Changes to a minibinder against a VTC domain-containing protein from Bacillota

Target sequence, possibly one domain of the protein: MASTKTNYVFERVEKKYLLTKEKYQALLKAIEPYMAQDEYGMHTICNIYYDTPTYDLIRTSIEKPKYKEKLRLRSYGRPNKKDTVFIEIKKKYKGVVFKRRVSLTLEEAERYLNSGIKPKKENQIFKEIDYFMAFYKPIPKVYLAYDRIAYFGKADSNIRITFDHHIRSRQGDLSLGKGDYGDFLLDNNEYLMEIKVPLAMPLWLVHTLSELEIYPTSFSKYGNVYKQSLLEMRREQRCLQAY

Starting minibinder, 74 residues: MKKKFSIKVGKDKLDVTIEEIPSDDPGKYSYRVTVKNSNGKEVVLDAEVPKSLAKRADKAILEFIAAFYDIFFK

Predicted starting complex, target first:
Amino acid sequence: MASTKTNYVFERVEKKYLLTKEKYQALLKAIEPYMAQDEYGMHTICNIYYDTPTYDLIRTSIEKPKYKEKLRLRSYGRPNKKDTVFIEIKKKYKGVVFKRRVSLTLEEAERYLNSGIKPKKENQIFKEIDYFMAFYKPIPKVYLAYDRIAYFGKADSNIRITFDHHIRSRQGDLSLGKGDYGDFLLDNNEYLMEIKVPLAMPLWLVHTLSELEIYPTSFSKYGNVYKQSLLEMRREQRCLQAY
Amino acid sequence: MKKKFSIKVGKDKLDVTIEEIPSDDPGKYSYRVTVKNSNGKEVVLDAEVPKSLAKRADKAILEFIAAFYDIFFK
Repeated sequence: MASTKTNYVFERVEKKYLLTKEKYQALLKAIEPYMAQDEYGMHTICNIYYDTPTYDLIRTSIEKPKYKEKLRLRSYGRPNKKDTVFIEIKKKYKGVVFKRRVSLTLEEAERYLNSGIKPKKENQIFKEIDYFMAFYKPIPKVYLAYDRIAYFGKADSNIRITFDHHIRSRQGDLSLGKGDYGDFLLDNNEYLMEIKVPLAMPLWLVHTLSELEIYPTSFSKYGNVYKQSLLEMRREQRCLQAY
Repeated sequence: MKKKFSIKVGKDKLDVTIEEIPSDDPGKYSYRVTVKNSNGKEVVLDAEVPKSLAKRADKAILEFIAAFYDIFFK
């Protein structure tokens, strides 16, 4: 082989950015000619993460294994007993994600996940949830909520930008119905931005991010809640042992 | 586009169809995976993979099906 031409490869990566309020406001003005806000504006996303008592699922997940799985109960807004919620099971194997969800009323979902009272309908997704519940015997561990605003490209709706604000968590009152309050993971003036593009980031956006000095970061909502929990557990152990 | 595979798990033979479906994440491919065992029982999975990993997706999907055979079919 006398010579080989290397083709340029565009890698599409979800990019996360942590913004100050000032950079957020400047970015909103800069994207306005190119991006449209979705129809529903800002909305609250609420989650209960189920895990083992010792956080085995999140602990394993942050070690970047070949295989990981998680289960969460999600609602869009604060639900009452009859409102629709979603049980979501996500499995990842060698980069391939198998994501499944079922919808139930809040009451049905809590009876199922917390007390083992199965819904009457049968399908494969409930069988997978049953296996997860039997294997891990998980309990509610973390409530996590955030306020999301979503934008899409006016010229190319496959360009998507979301802003999450007031990311908050609690480890008590672990029901979606008990309100969306919690301790903030970020400063009140900070926004977590996520950019999703199909191939390459448009030049106008690259230029805008550079001018505003907005740089990518890594951030895991549930992972950060777990790390905070570790720090609090270590402090409590030190206090008990000081006597 | 559909791709078809046959895999063996123990004494059972699985017919696997991997079909690309529309993705709600522009940086990823989404697939509908249909698995049918020798008794005619059918399981349908949805999978997604970052476009950068698409070359290995078929193998990873088949390995996953084999690893989770008991949950799906027993």

The site centers on target K91 to R100, two strands and the turn between them. Binder strand 4 lies alongside, hydrogen bonding through its backbone to target V97 and R100. The binder helix covers target Y67, Y93, F98 and Y131, and a binder loop reaches target R160, K196 and P198. All structures and binding effects here are computed, and none is measured. Each mutant is compared with the parent sequence, meaning the best design so far, and changes always refer to binder residues.

D46P replaces a strand 4 aspartate that only grazes target V97, F98 and K99. Predicted affinity is higher, and the mutant becomes the parent sequence. The proline rests against target R100, and binder I71 gains contact with target E128. Proline often disrupts strands, but here its ring may steady the backbone while adding packing surface.

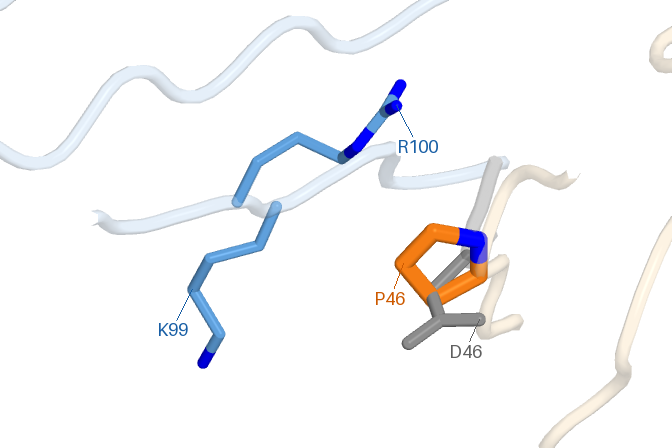
D46P, with the old side chain in gray, the new one in orange, and target K99 and R100 in blue. The close-ups each come from a single predicted structure, whose polar contacts are dashed; only those that persist from model to model count as bonds in the text.

A47T/F64L/K74R alters three parts of the binder. A47 touches target F98, F64 sits among target K91, Y93 and F98, and K74 brushes target K127. The mutant underperforms badly in silico and is dropped. It has no reliable pose, so its contacts are unknown. Losing the central aromatic ring or adding a branched threonine could be responsible, but the effects cannot be separated.

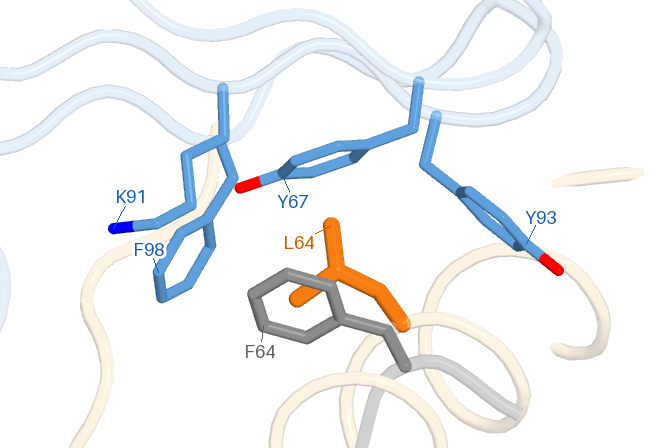
F64L with target Y67, K91, Y93 and F98.

L45I swaps isomers in strand 4, where the leucine makes only glancing contact with target R100 and E128. Predicted affinity is essentially unchanged, and the parent sequence stays. The isoleucine lies against target F98, but that contact brings no evident gain. Either aliphatic side chain seems acceptable.

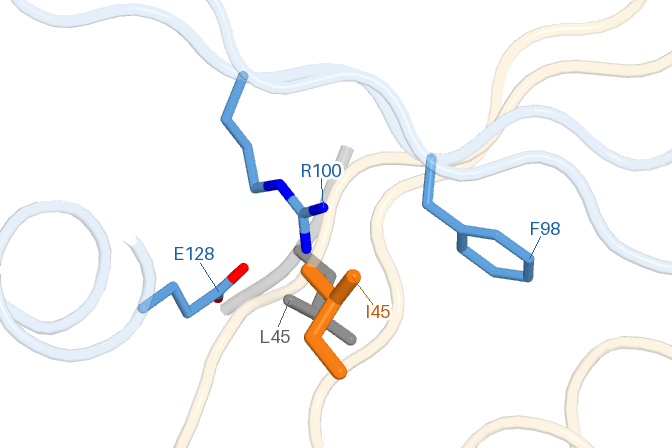
L45I with target F98, R100 and E128.

D25E lengthens a loop residue that forms a salt bridge with target K196 and lies near the like charge of target E14. The predicted effect is negative, so D25 stays. No dependable pose emerges. Since the charge is conserved, length is the likely problem: an extra methylene may misplace the carboxylate between an attractive neighbor and a repulsive one.

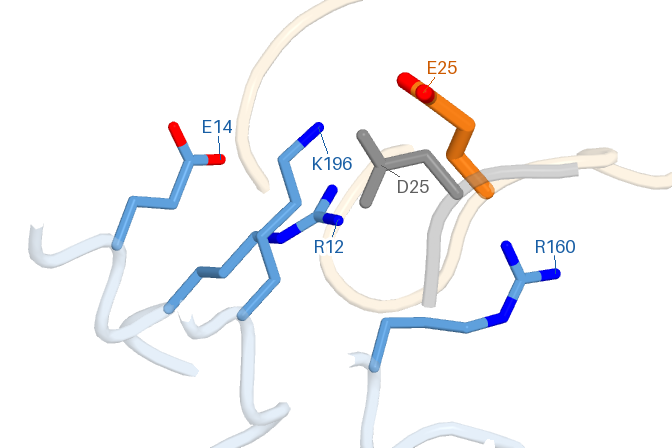
D25E with target R12, E14, R160 and K196.

P26W/K28N/Y29D spans the same loop and strand 3. P26 nestles against target N158, R160 and P198, K28 forms a salt bridge with target E14, and Y29 has no consistent target partner. Predicted affinity is far lower, and the changes are discarded. The binder's placement is uncertain. Plausible causes include a bulky replacement for the loop proline, the lost charge pair, and an aspartate that suits a strand poorly.

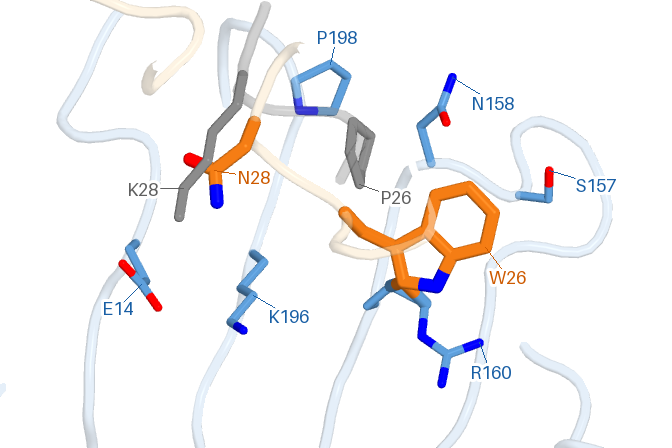
P26W and K28N with target E14, N158, R160, K196 and P198.

E63L changes a helix glutamate that lies against target Y93, hydrogen bonds to it, and forms a salt bridge with target K94. The predicted effect is strongly negative, and the parent sequence keeps E63. The mutant cannot be placed reliably. Leucine offers packing surface but can make neither polar interaction, which suggests that those interactions help anchor the helix.

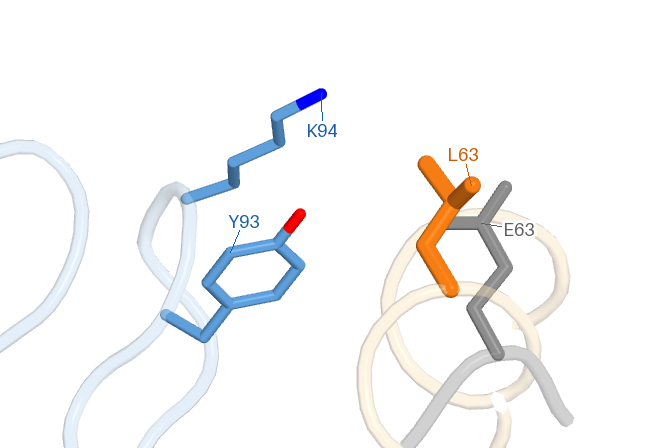
E63L with target Y93 and K94.

A60L/I71S/F72I lies wholly in the helix. A60 touches target Y93 and V96, I71 touches target E128 and Y131, and F72 also meets target E128. In silico, this mutant falls far below the parent sequence and is set aside, with no trustworthy pose. Leucine may crowd a tight spot while the other changes remove packing surface, though none is tested alone.

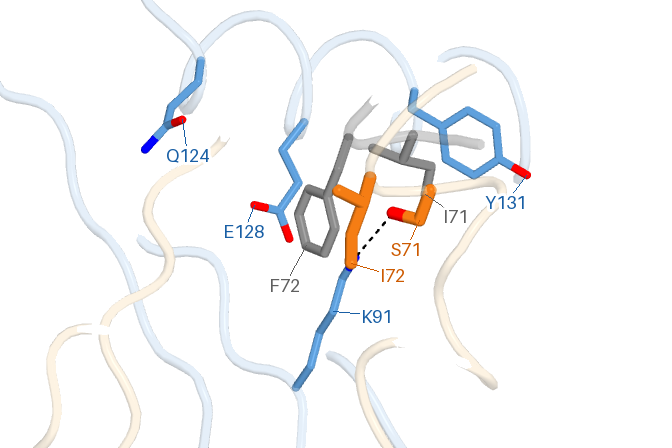
I71S and F72I with target K91, Q124, E128 and Y131.

D25E/I71A lengthens the aspartate paired with target K196 and trims the isoleucine resting on target E128 and Y131. Predicted affinity is much lower, and the pair is not kept. The binding geometry is unresolved. D25E is already unfavorable alone and probably contributes, so this result says little about I71A by itself.

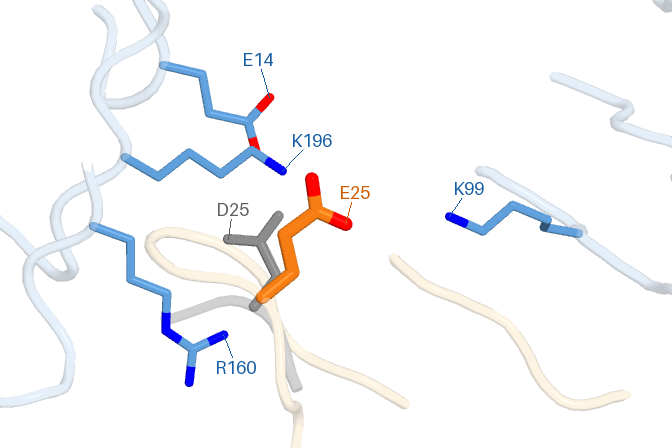
D25E, with the mutant laid onto the parent's pose, beside target E14, K99, R160 and K196.

A47I enlarges the strand 4 alanine that touches target F98. The mutant underperforms by a wide margin in silico, leaving the parent sequence as it is. There is no reliable pose to inspect. Isoleucine, like the earlier threonine, branches at the beta carbon, and bulk so near the backbone may not fit against this target strand.

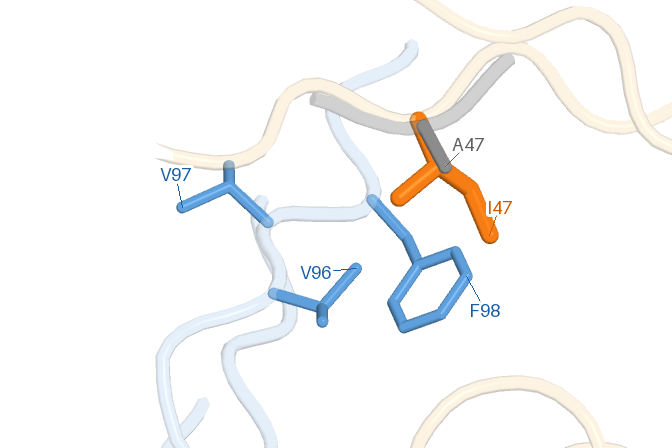
A47I, with the mutant laid onto the parent's pose, beside target V96, V97 and F98.

F64Y/I71P adds a hydroxyl to the ring lying among target K91, Y93 and F98, and replaces the isoleucine touching target E128 and Y131. Predicted affinity is lower, and neither change is retained. The pose is uncertain. Burying a hydroxyl can be costly and proline can distort the end of a helix, so either could account for the loss.

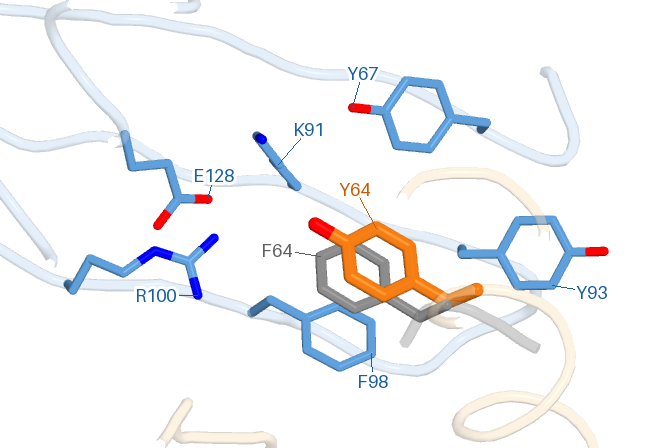
F64Y with target Y67, K91, Y93, F98, R100 and E128.

L45I/A67L/F68N combines the strand 4 isomer swap with two helix changes. L45 grazes target R100 and E128, A67 has no consistent target contact, and F68 leans on target Y67. This mutant outperforms the parent sequence in silico, and all three changes carry forward.

Binder L67 now reaches target Y67 and Y93, while binder N68 hydrogen bonds to target Y67 and K91. Binder F64 also gains contact with target Y67, although binder K28 loses its salt bridge to target E14. Binder I45 only brushes target F98 and R100 and is neutral alone. The gain therefore probably comes from the helix pair, which offers hydrocarbon to the tyrosine rings and an amide to nearby polar groups.

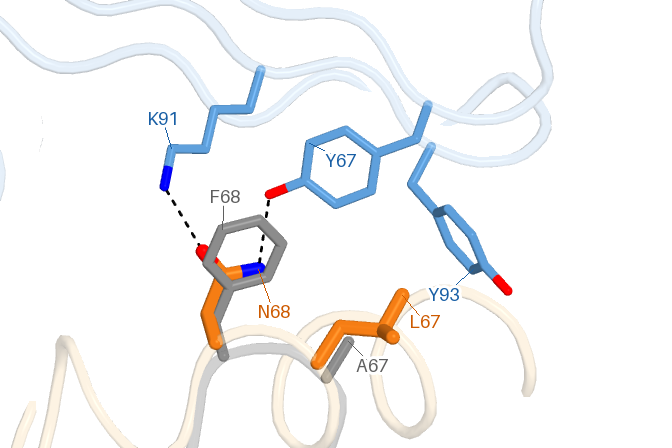
F68N and A67L with target Y67, K91 and Y93.

I71A, now alone, shortens the helix residue that touches target E128 and Y131. The predicted effect is positive, and the change enters the parent sequence. The alanine keeps contact with target Y131 but not E128, and binder D70 now meets target Y131 too. A small residue that favors helices may let this turn settle against the tyrosine. Serine and proline favor helices less, but they, like the earlier alanine, come with other changes and a different parent sequence.

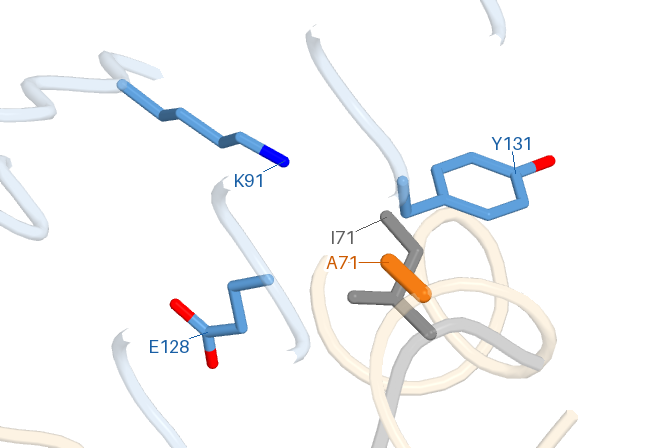
I71A with target K91, E128 and Y131.

A47L/D70Y enlarges the strand alanine on target F98 and the helix aspartate on target Y131. Predicted affinity is higher, making this the parent sequence. Binder L47 spans target V96 and F98, and binder Y70 lies against target Y131. Nearby packing shifts: binder P50 meets target G95, and binder I61 and F64 meet target V96. Binder P46, E48 and I61 lose packing against target R100, V97 and F98, respectively.

Leucine branches one carbon farther out than isoleucine or threonine, which may let it cover the hydrophobic patch without crowding the backbone. The new contact between tyrosines may help as well, and neither change can take sole credit.

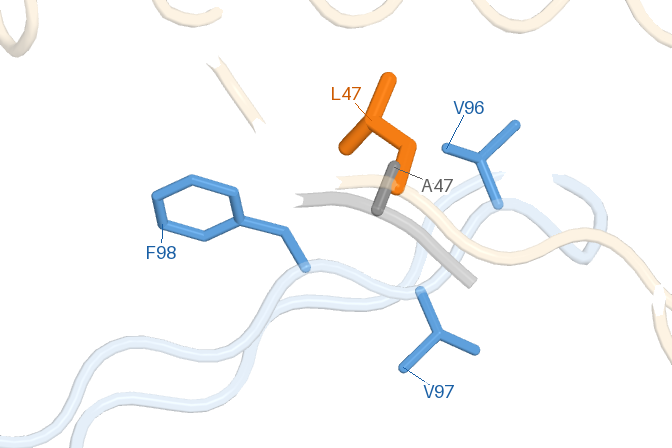
A47L with target V96, V97 and F98.

K28W/K41Y/N68Q replaces two strand lysines and extends the helix amide. K28 now has no consistent target partner, K41 lies near the like charge of target K127, and N68 hydrogen bonds to target Y67 and K91. The predicted effect is large and negative, so the mutant is dropped. No reliable pose is found. Glutamine may be too long for the asparagine's hydrogen bonds, or the new aromatics may disturb the binder's sheet.

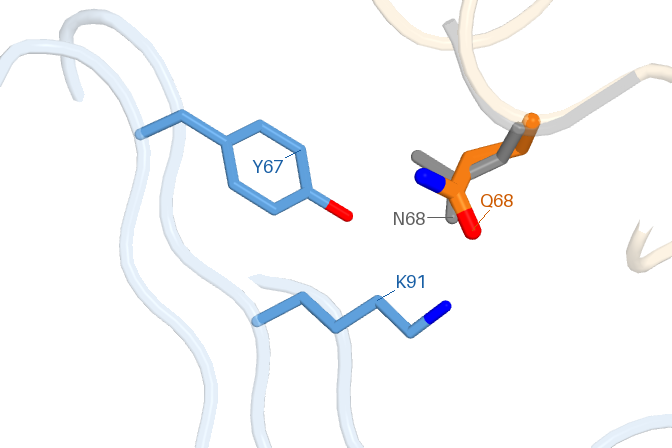
N68Q, with the mutant laid onto the parent's pose, beside target Y67 and K91.

L47A/N68Q/F72Y alters three interface residues. L47 covers target V96 and F98, and N68 bonds to target Y67 and K91. F72 touches target F98 and E128 and makes a backbone hydrogen bond with target Q124. Predicted affinity is far lower, and the parent sequence stands.

The binder adopts a different pose, in which its A47 has no consistent target contact. Binder Q68 makes a backbone hydrogen bond with target K91, hydrogen bonds to target Q124 and touches target E128, while binder Y72 moves onto target Y131. These contacts apparently fail to make up for the original arrangement. N68Q appears in two strongly unfavorable mutants, which makes it suspect, but it is never isolated.

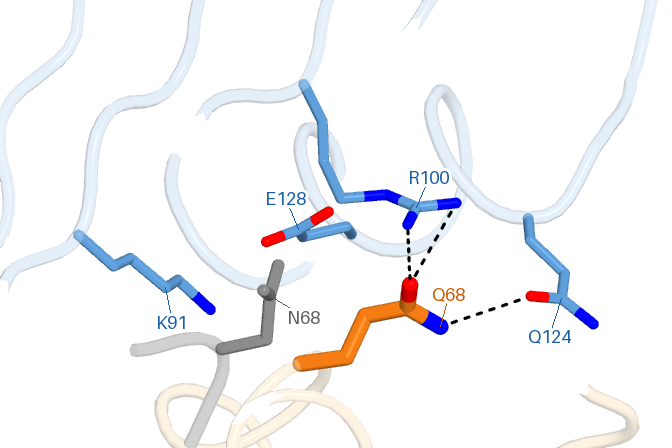
N68Q, with the parent binder laid onto the new pose, beside target K91, R100, Q124 and E128.

The best design overall carries L45I/D46P/A47L/A67L/F68N/D70Y/I71A. Its predicted affinity is far higher than that of the start, and its interface is modelled with confidence.

Final sequence: MKKKFSIKVGKDKLDVTIEEIPSDDPGKYSYRVTVKNSNGKEVVIPLEVPKSLAKRADKAILEFIALNYYAFFK

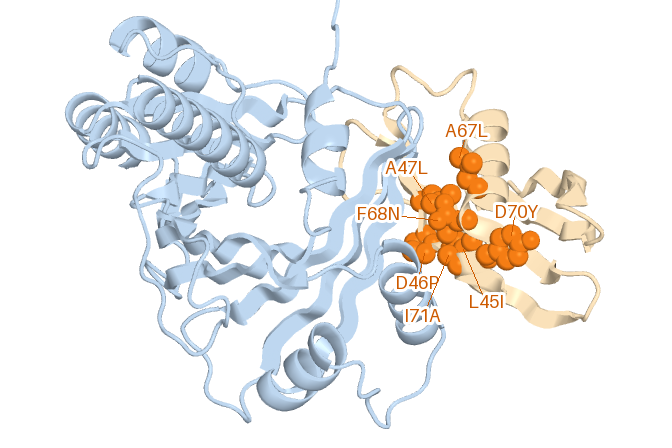
The final complex, with the target in pale blue, the binder in pale orange, and side chains that differ from the start as orange spheres.

The predictions favor a binder that pairs a strand with the target and covers target V96 and F98 with hydrophobic side chains. Binder V44 and E48 supply the backbone hydrogen bonds, to target R100 and V97. Between them, position 45 accepts leucine or isoleucine, position 46 favors proline over aspartate, and position 47 accommodates leucine.

On the binder helix, the favored arrangement has glutamate at 63 for target Y93 and K94, phenylalanine at 64 in the center of the site, and leucine at 67 against target Y93. Asparagine at 68 supplies hydrogen bonds to target Y67 and K91. Tyrosine at 70 and a small alanine at 71 meet target Y131, and phenylalanine at 72 covers target F98 and E128.

The clearest changes to avoid are E63L, A47I and D25E, each of which lowers predicted affinity alone. With less certainty, because the evidence comes from combined changes, the predictions also disfavor threonine at binder position 47, glutamine at 68, serine or proline at 71, a bulkier residue at 60, and replacement of binder P26, F64 or F72.